User: A protein surface that mixes greasy patches with charged side chains poses a double problem. A binder must cover the first without stranding the second, because a charge buried with no partner is costly. The target here is an antibiotic biosynthesis monooxygenase from a Caulobacteraceae bacterium, and the binder is an antibody Fv.
Target sequence: MAVGAVARFRCAPGAEDKVAEILTRLRGDVRKEPGNLVYDIYRSRADPSAIVVLERYRDREAVRTHAGAAYVQAFGEAVRPLLQSDIEVEILQGVGDE
Starting HC and LC variable domains: VH: QVQLQQSGAELVRPGTSVKISCKASGYWFLFLFIGWVKQRPGHGLEWIGDILFMYKLENYNEKFKGKATLTADTSSSTAYMQLSSLTSEDSAVYFCATKSGDTTYWGQGTTLTVSS VL: DIQMTQSSSSFSVSLGDRTTITCKASEDISNKLAWFQQKPGNAPRLLISGASNRATGVPSRFSGSGSGKDYTLSITSLQTEDVATYYCQQRYSSKWTFGGGTKLEIK

The predicted pose of the binder on its target:
């Protein structure tokens, strides 16, 4: 069963471009994961401080492999001082063939 | 570096439940797995399950489904394990542990004694 | 599920000698293996990760080797503080599978 995720990054004032840059580099590694199906980065139109990532993984194991990767751990350390709050993640379950 | 502090020893009666806590400090751990391990006297290390804070995804050893319930409170950086329907077989030392890259950090252990 | 077997449950070794502890996986785990040391009353301590990578602060007398399904922890110049139980753990799957442990005693 596919697993979706929506991750919201509330950037510190002035850090939005840097967070987007760091996320873009992370995306390159994540898209190489056999279990990653989607990793797309967006700026929120309603909240200029927010960057939103839409994610989809083949299954729960793929999500756990992603979260345990060394480059994901390193990403968390690099991005944390650029955020004004914790990353908000909502886990989603596919409907039907999703 | 991550430090894990577990709640204190518990002495409980059979048939009750207990909740053991594991507070992480010294590092931001949203990307961490917090695992739980059982060790009875004279026995080895037995993995119970783990929880990934960021995604709040639990993973259980099948043997412990229904016995253990893993949760996390990200605001307090604390993971919890609840053990239900306690029997003498549940008497053990319980450890929480993380995985971060190739490194593993362990809590100090929580001794649970289930006695009539 | 992956099974991890440590064939010896305990054995005695003389101070200063070399000993080896073995761990066999039920399937190829691609060197995703860790070794832990545990002394009575304490939590386990990481010694080796990735089959051969010594953790920070671990004395050089500890070394790991092996590949595929077969892995070995070597301890040279055995010291009294090395009296402990040693566990292997596979890190290939999302499950935390430990071997049964090998207790090391001094003659």
């Amino acid at each position: 069963m596919a697993v979706g995720a929506v991750a919201r990054f509330r950037c510190a004032p002035g850090a939005e471009d840097k967070v987007a840059e760091i996320l873009t580099r992370l995306r390159g590694d994540v898209r190489k994961e056999p279990g990653n199906l989607v990793y797309d980065i967006y700026r929120s139109r309603a909240d200029p401080s927010a960057i939103v990532v839409l994610e989809r993984y083949r299954d729960r194991e793929a999500v756990r492999t992603h979260a345990g990767a060394a480059y994901v751990q390193a990403f968390g350390e690099a991005v944390r001082p650029l955020l004004q709050s914790d990353i908000e993640v909502e886990i989603l379950q596919g409907v039907g063939d999703e | 570096q991550v430090q894990l502090q577990q709640s204190g020893a518990e002495l409980v009666r059979p048939g009750t439940s207990v909740k053991i806590s594991c507070k992480a400090s010294g590092y931001w751990f949203l990307f961490l797995f917090i695992g739980w391990v059982k060790q009875r006297p004279g026995h080895g290390l037995e993995w119970i399950g783990d929880i990934l804070f960021m995604y709040k995804l639990e993973n259980y050893n099948e043997k412990f489904k229904g016995k253990a319930t893993l949760t996390a409170d990200t605001s307090s950086s604390t993971a919890y394990m609840q053990l239900s329907s306690l029997t003498s077989e549940d008497s053990a030392v319980y450890f929480c542990a993380t995985k971060s890259g190739d490194t593993t950090y362990w809590g100090q252990g929580t001794t649970l004694t289930v006695s009539s | 599920d992956i099974q991890m077997t440590q064939s010896s449950s305990s054995f005695s070794v003389s101070l200063g000698d070399r000993t080896t502890i073995t761990c066999k996986a039920s399937e190829d785990i691609s060197n995703k293996l860790a070794w832990f040391q545990q002394k009575p009353g304490n939590a386990p301590r990481l010694l080796i990760s990735g089959a051969s990578n010594r953790a920070t602060g671990v004395p050089s007398r500890f070394s790991g080797s092996g590949s595929g399904k077969d892995y070995t922890l070597s301890i040279t110049s055995l010291q009294t503080e090395d009296v402990a139980t040693y566990y292997c753990q596979q890190r290939y799957s999302s499950k935390w599978t430990f071997g049964g442990g090998t207790k090391l005693e001094i003659k």

Model: Every structure and every outcome discussed here is inferred by computation; nothing is measured. Residues are numbered sequentially along each chain. The target's site joins helix residues such as R60, E61, R64, A67, V72 and R80 to a strand and loop patch that includes E55, I87, V89 and I91. In the starting model, HC CDR-H1 lays aromatics over the helices, and HC CDR-H2 reaches the strands through Y55. HC D50 forms a salt bridge with the target's R64, and LC S94 hydrogen-bonds to its E61.

User: Start in CDR-H2. Is predicted binding to the target enhanced by the HC E58->Q variant?

Model: No, it is essentially unaltered in the predictions, so the starting design remains the incumbent. E58 meets the target's R60 through a backbone H-bond, and Q58 keeps that bond. Since the contact doesn't depend on the side chain, removing the negative charge plausibly matters little.

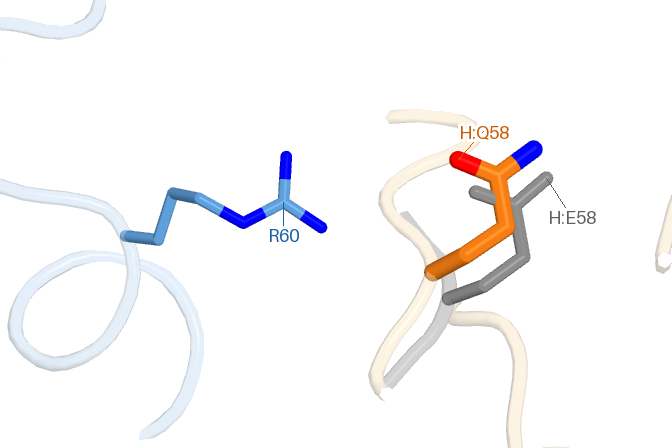
HC E58->Q beside the target's R60, with the old side chain in gray, the new one in orange and target residues in blue. Only one of the repeated predictions is pictured each time, with dashes for its possible hydrogen bonds; a bond that most other predictions lack is treated as absent in the text.

User: Does HC E58->D, at the same position, sacrifice predicted binding strength?

Model: No, predicted strength improves, and D58 is carried forward in the new incumbent. Aspartate keeps the acid on a shorter side chain, and the backbone H-bond to R60 is unchanged. Elsewhere, HC W28 gains an H-bond to the target's D86, while HC F31 loses its backbone H-bond to Q73. The contacts at position 58 itself don't explain the gain.

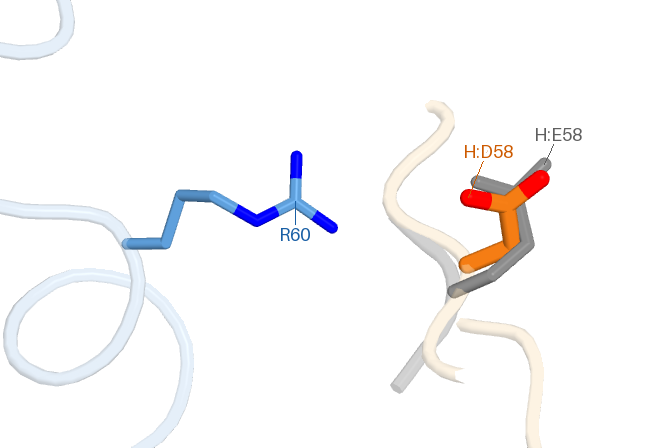
HC E58->D beside the target's R60.

User: If we introduced HC L32->Y in CDR-H1, should we expect the binder to improve?

Model: No, expect a decline; the incumbent stands. L32 has no steady contact with the target, whereas Y32 packs against the target's Q73. An added contact would normally look favorable, so the contacts leave this predicted loss unexplained.

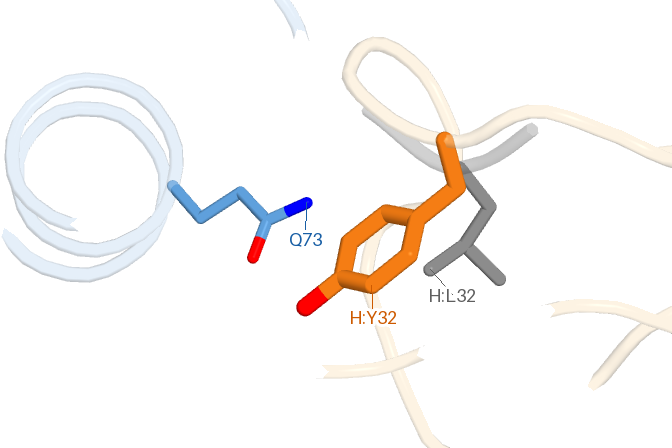
HC L32->Y near the target's Q73.

User: Is predicted binding enhanced by the HC G101->P variant, in CDR-H3?

Model: No, it is diminished in the predictions, and G101 stays. Glycine's backbone H-bonds to the target's Q73. P101 loses that bond and rests against A70 instead. The missing polar contact is a likely reason, one that a small greasy contact doesn't seem to repay.

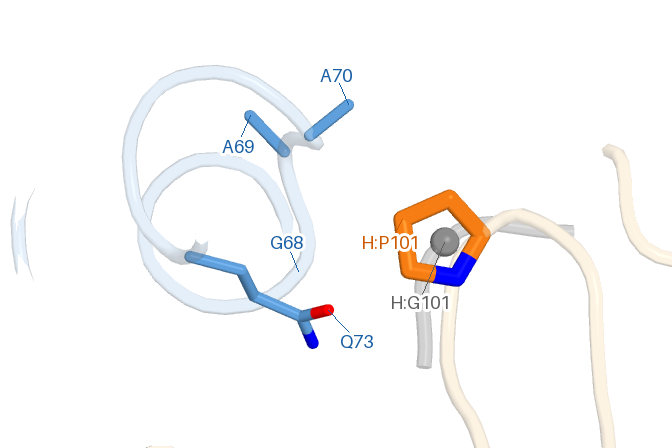
HC G101->P with the target's G68, A69, A70 and Q73.

User: Does HC F33->Y in CDR-H1 sacrifice predicted binding strength?

Model: No, strength is preserved in the predictions, but with no gain the incumbent is kept. F33 packs on the target's R64 and A67; Y33 touches only R64 and G68, and lightly. The ring survives with a hydroxyl added, and the model seems to tolerate the looser fit.

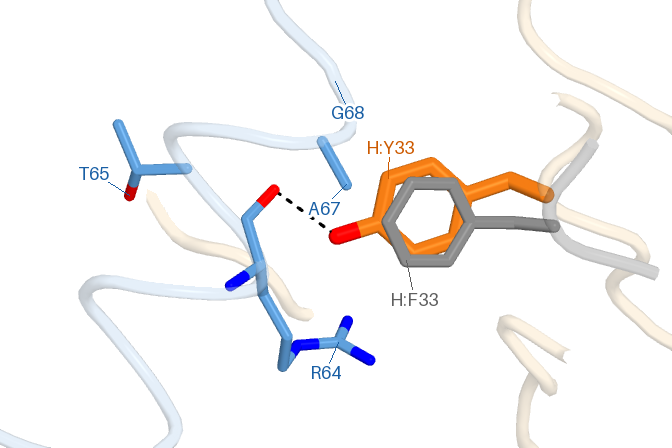
HC F33->Y with the target's R64, T65, A67 and G68.

User: If we introduced HC F31->L in CDR-H1 together with HC L57->V in CDR-H2, should we expect the binder to improve?

Model: No, expect a decline, so neither mutation is kept. F31 spreads over the target's V72, F75, G76 and I87, while L31 reaches only G76. V57 keeps L57's packing on V63 and adds R64. HC M54 gains contact with I87, but HC Y55 loses V89. The shrunken greasy contact at position 31 may be the cause, though the paired design can't separate the two mutations.

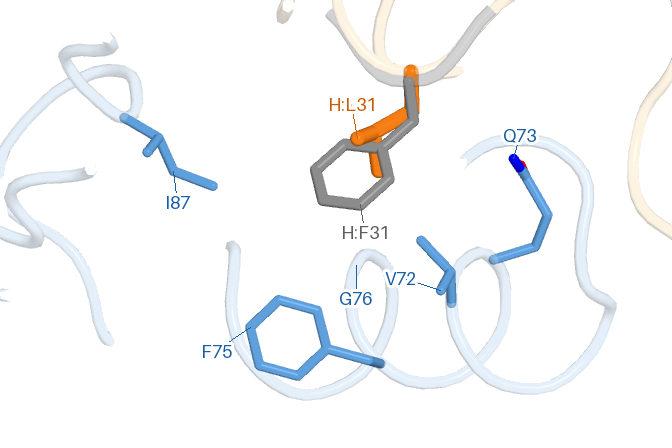
HC F31->L, from the design that also carries L57->V, with the target's V72, Q73, F75, G76 and I87.

User: Is predicted binding enhanced by the HC Y55->R variant, in CDR-H2?

Model: No, it is greatly diminished in the predictions, and Y55 stays. Y55 packs on the target's A5, E55, V63, H66, V89 and I91, and H-bonds to E55 and H66. R55 can't be placed reliably by the model. A positive charge is probably a poor substitute for an aromatic ring among so many greasy neighbors.

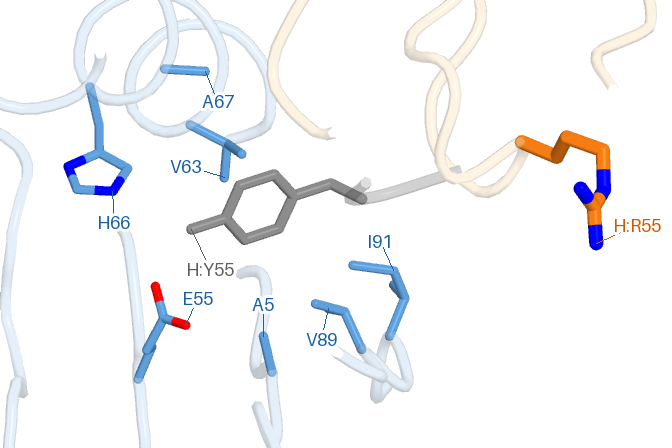
HC Y55->R, laid onto the earlier design's pose, with the target's A5, E55, V63, H66, A67, V89 and I91.

User: Does HC G101->L, back in CDR-H3, sacrifice predicted binding strength?

Model: Yes, strength is sacrificed in the predictions, and the incumbent is unchanged. L101 loses glycine's backbone H-bond to the target's Q73 and makes no steady contact in return. As with proline here, loss of that bond is the likeliest reason.

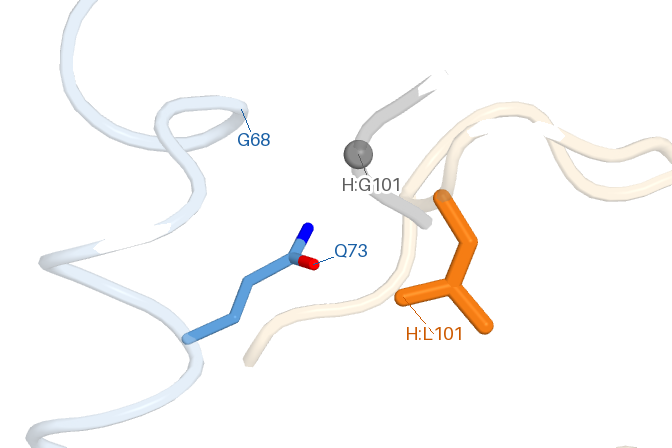
HC G101->L with the target's G68 and Q73.

User: If we introduced HC W28->D in CDR-H1, should we expect the binder to improve?

Model: No, expect a steep decline; W28 remains. It packs on the target's G76, R80, D86 and I87 and H-bonds to D86. The model finds no dependable position for D28. Aspartate lacks the broad aromatic surface that makes those contacts, which probably accounts for much of the loss.

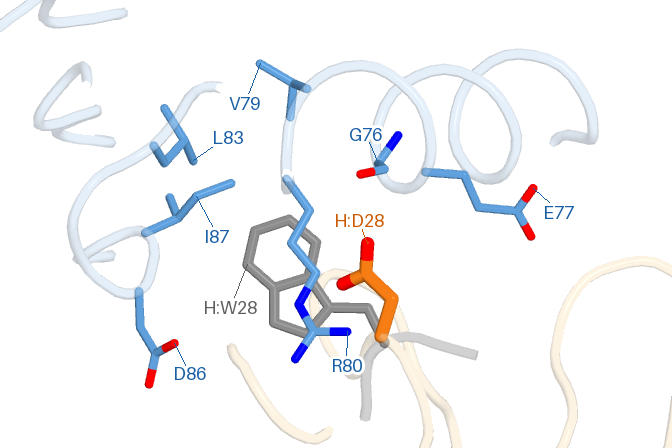
HC W28->D with the target's G76, E77, V79, R80, L83, D86 and I87.

User: Is predicted binding enhanced by the HC L52->F variant, in CDR-H2?

Model: No, it is essentially unaltered in the predictions, so L52 stays in the incumbent. Both side chains pack on the target's A67. Elsewhere, HC Y27 gains an H-bond to Q73 and HC F33 a contact with G68, yet these bring no predicted advantage. One greasy side chain seems to serve as well as the other beside this small alanine.

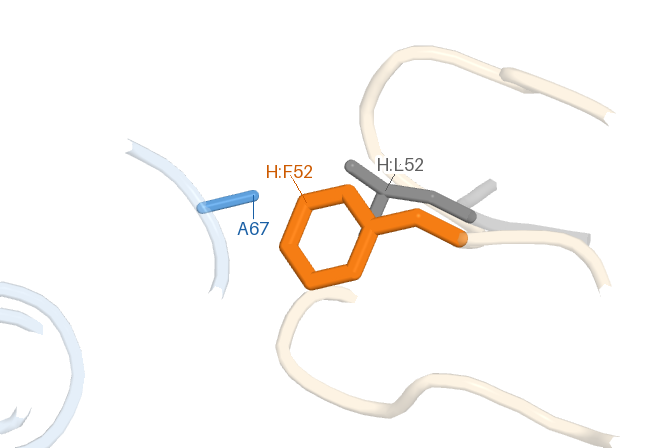
HC L52->F beside the target's A67.

User: Do HC L30->I and HC F33->L, both in CDR-H1, together sacrifice predicted binding strength?

Model: No, strength is preserved in the predictions, but the pair isn't adopted. L30 packs on the target's I87, and I30 only grazes it. F33's packing on R64 and A67 shrinks to a light touch on R64 from L33. LC S94 gains a backbone H-bond to E61, which may offset the loosened packing.

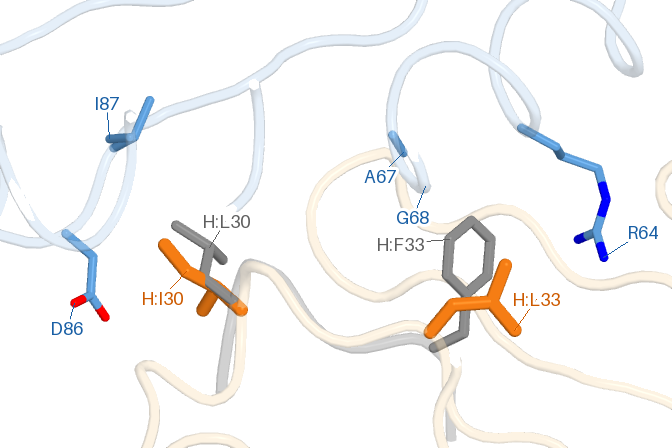
HC L30->I and F33->L with the target's R64, A67, G68, D86 and I87.

User: If we introduced HC M54->L in CDR-H2, should we expect the binder to improve?

Model: Yes, improvement is expected, and L54 joins D58 in the new incumbent. M54 packs on the target's V89, while L54 covers both V89 and I87. Fuller greasy contact is a reasonable explanation. HC Y27 also gains an H-bond to Q73, and HC F33 a contact with G68.

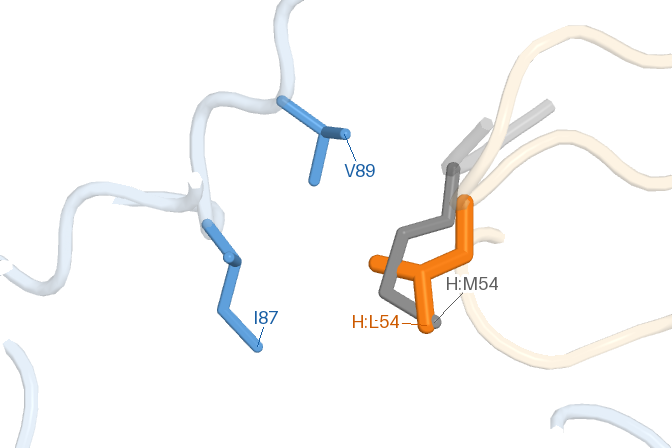
HC M54->L with the target's I87 and V89.

User: Is predicted binding enhanced by the LC S94->I variant, in CDR-L3?

Model: No, it is greatly diminished in the predictions, and S94 is retained. S94 H-bonds to the target's E61 and packs on R64; I94 keeps only the packing. Isoleucine's side chain can't form an H-bond, so E61 probably loses a polar partner. HC Y27's H-bond to Q73 disappears too.

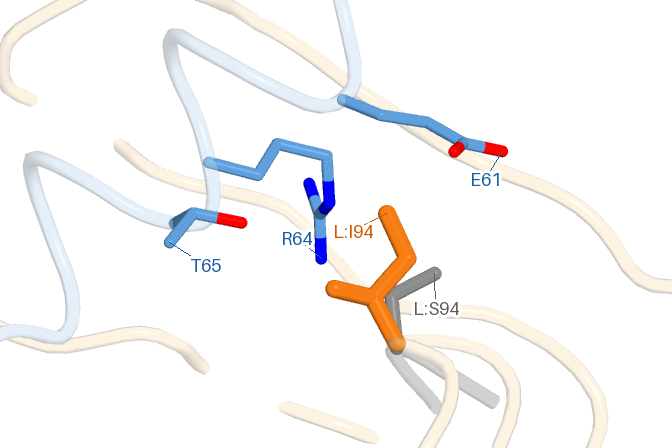
LC S94->I with the target's E61, R64 and T65.

User: Does HC Y55->F, combined with LC S94->I, sacrifice predicted binding strength?

Model: Yes, strength is sacrificed in the predictions, and neither mutation is kept. F55 retains most of Y55's packing, including V63, V89 and I91, but loses its contact with E55 and the H-bonds to E55 and H66. I94 packs on E61 and R64 and makes a backbone H-bond to R64, while HC N59 loses its packing on R64. S94->I alone already fares far worse, so the decline can't be charged to Y55->F.

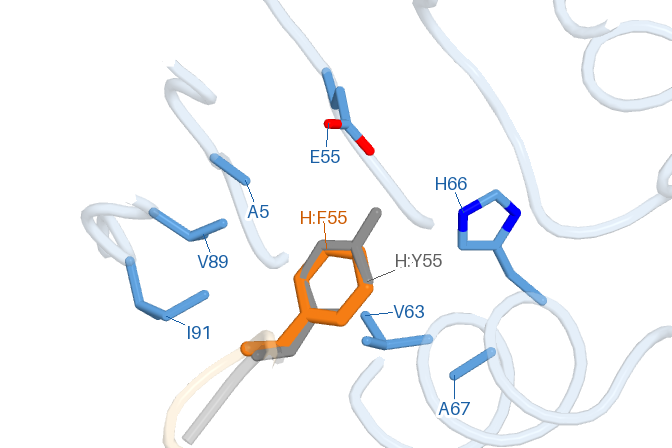
HC Y55->F, from the design that also carries LC S94->I, with the target's A5, E55, V63, H66, A67, V89 and I91.

User: If we introduced HC W28->Y in CDR-H1 with LC W96->K in CDR-L3, should we expect the binder to improve?

Model: Yes, improvement is expected, and both mutations enter the incumbent. Y28 keeps W28's packing on the target's G76, R80 and I87 and its H-bond to D86, and its side chain adds an H-bond to the backbone of I87. W96 has no steady contact, while K96 sits near R64, a like charge that wouldn't be expected to help. HC K56 gains packing on I91 and HC K99 a backbone H-bond to Q73, but contacts from HC Y27, F33 and N59 are lost. The polar gain at Y28 is a plausible contributor, though the two mutations aren't tested apart.

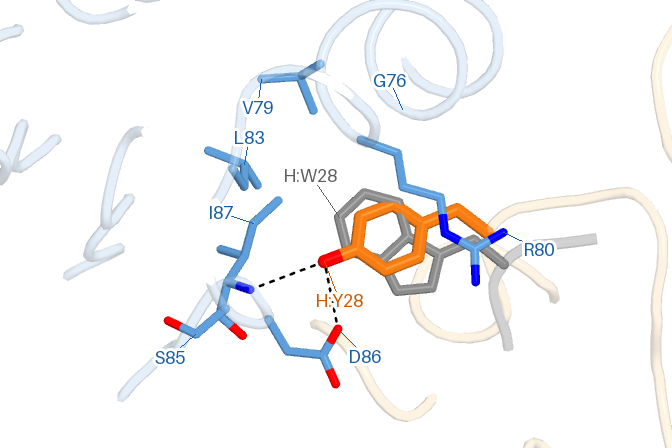
HC W28->Y, from the design that also carries LC W96->K, with the target's G76, V79, R80, L83, S85, D86 and I87.

User: Is predicted binding enhanced by the HC K56->T variant, in CDR-H2?

Model: No, it is diminished in the predictions, and K56 stays. Its side chain H-bonds to the backbone of the target's V89 and packs on I91. T56 only skims R60 and I91, and HC K99's backbone H-bond to Q73 goes as well. Threonine is probably too short to replace lysine's contacts.

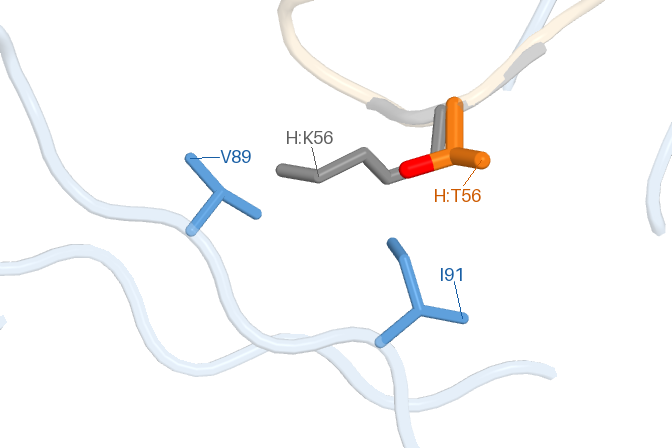
HC K56->T with the target's V89 and I91.

User: Do HC Y27->W and HC F31->I, both in CDR-H1, together sacrifice predicted binding strength?

Model: Yes, strength is sacrificed in the predictions, and the incumbent holds. Y27's side chain H-bonds to the backbone of the target's Q73 and packs on Q73 and E77; W27 lightly touches E77 and R80. F31's reach over V72, F75, G76 and I87 narrows to Q73 and G76 with I31. HC Y28 and F33 gain contacts, but HC K56 loses its H-bond to V89. Lost polar and aromatic contacts may both contribute, and the pair doesn't show which matters more.

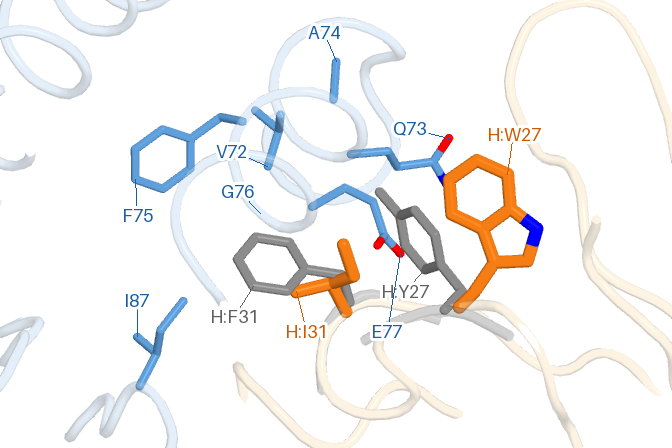
HC Y27->W and F31->I with the target's V72, Q73, A74, F75, G76, E77 and I87.

User: Which design stands as the overall best?

Model: The incumbent with HC W28->Y, M54->L and E58->D plus LC W96->K. It is predicted to be far better than the starting design, though whether it really binds is unknown.
Final HC and LC variable domains: VH: QVQLQQSGAELVRPGTSVKISCKASGYYFLFLFIGWVKQRPGHGLEWIGDILFLYKLDNYNEKFKGKATLTADTSSSTAYMQLSSLTSEDSAVYFCATKSGDTTYWGQGTTLTVSS VL: DIQMTQSSSSFSVSLGDRTTITCKASEDISNKLAWFQQKPGNAPRLLISGASNRATGVPSRFSGSGSGKDYTLSITSLQTEDVATYYCQQRYSSKKTFGGGTKLEIK

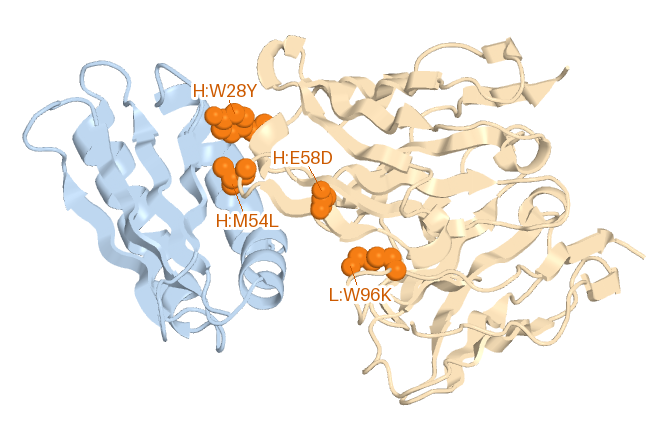
The whole final complex, with the target in pale blue, the binder in pale orange and the side chains that differ from the start as orange spheres.

User: What, then, does this target want from a binder?

Model: The predictions favor an aromatic at HC 28 that can also H-bond: tyrosine packs near the target's R80 and I87 and bonds to D86, whereas aspartate fails badly. Tyrosine's edge over tryptophan is less certain, because LC W96->K came with it. At HC 55, tyrosine suits the mix of greasy V63, V89 and I91 with polar E55 and H66. Arginine is strongly disfavored there, and phenylalanine remains unresolved.

HC 54 favors leucine over methionine against I87 and V89, and HC 56 favors lysine over threonine. HC 101 favors glycine, whose backbone bonds to Q73; both replacements lose that bond. HC F31 and Y27 look worth keeping, but their replacements were only tried in pairs. HC 33 and 52 accept more than one greasy or aromatic side chain.

Among the charged positions, HC 58 favors aspartate, while glutamate and glutamine rank alike. The final model shows D58 in a salt bridge with R60, which may help but doesn't settle the cause. HC D50 also pairs with R64, though no replacement was tried. At LC 94, the predictions favor small, polar serine over isoleucine, even though the final model shows S94 packing on R64 without its earlier H-bond to E61.

The main things to avoid are a charge in place of a contact-making aromatic, a greasy side chain at LC 94, and any change at HC 101 that costs the backbone bond to Q73.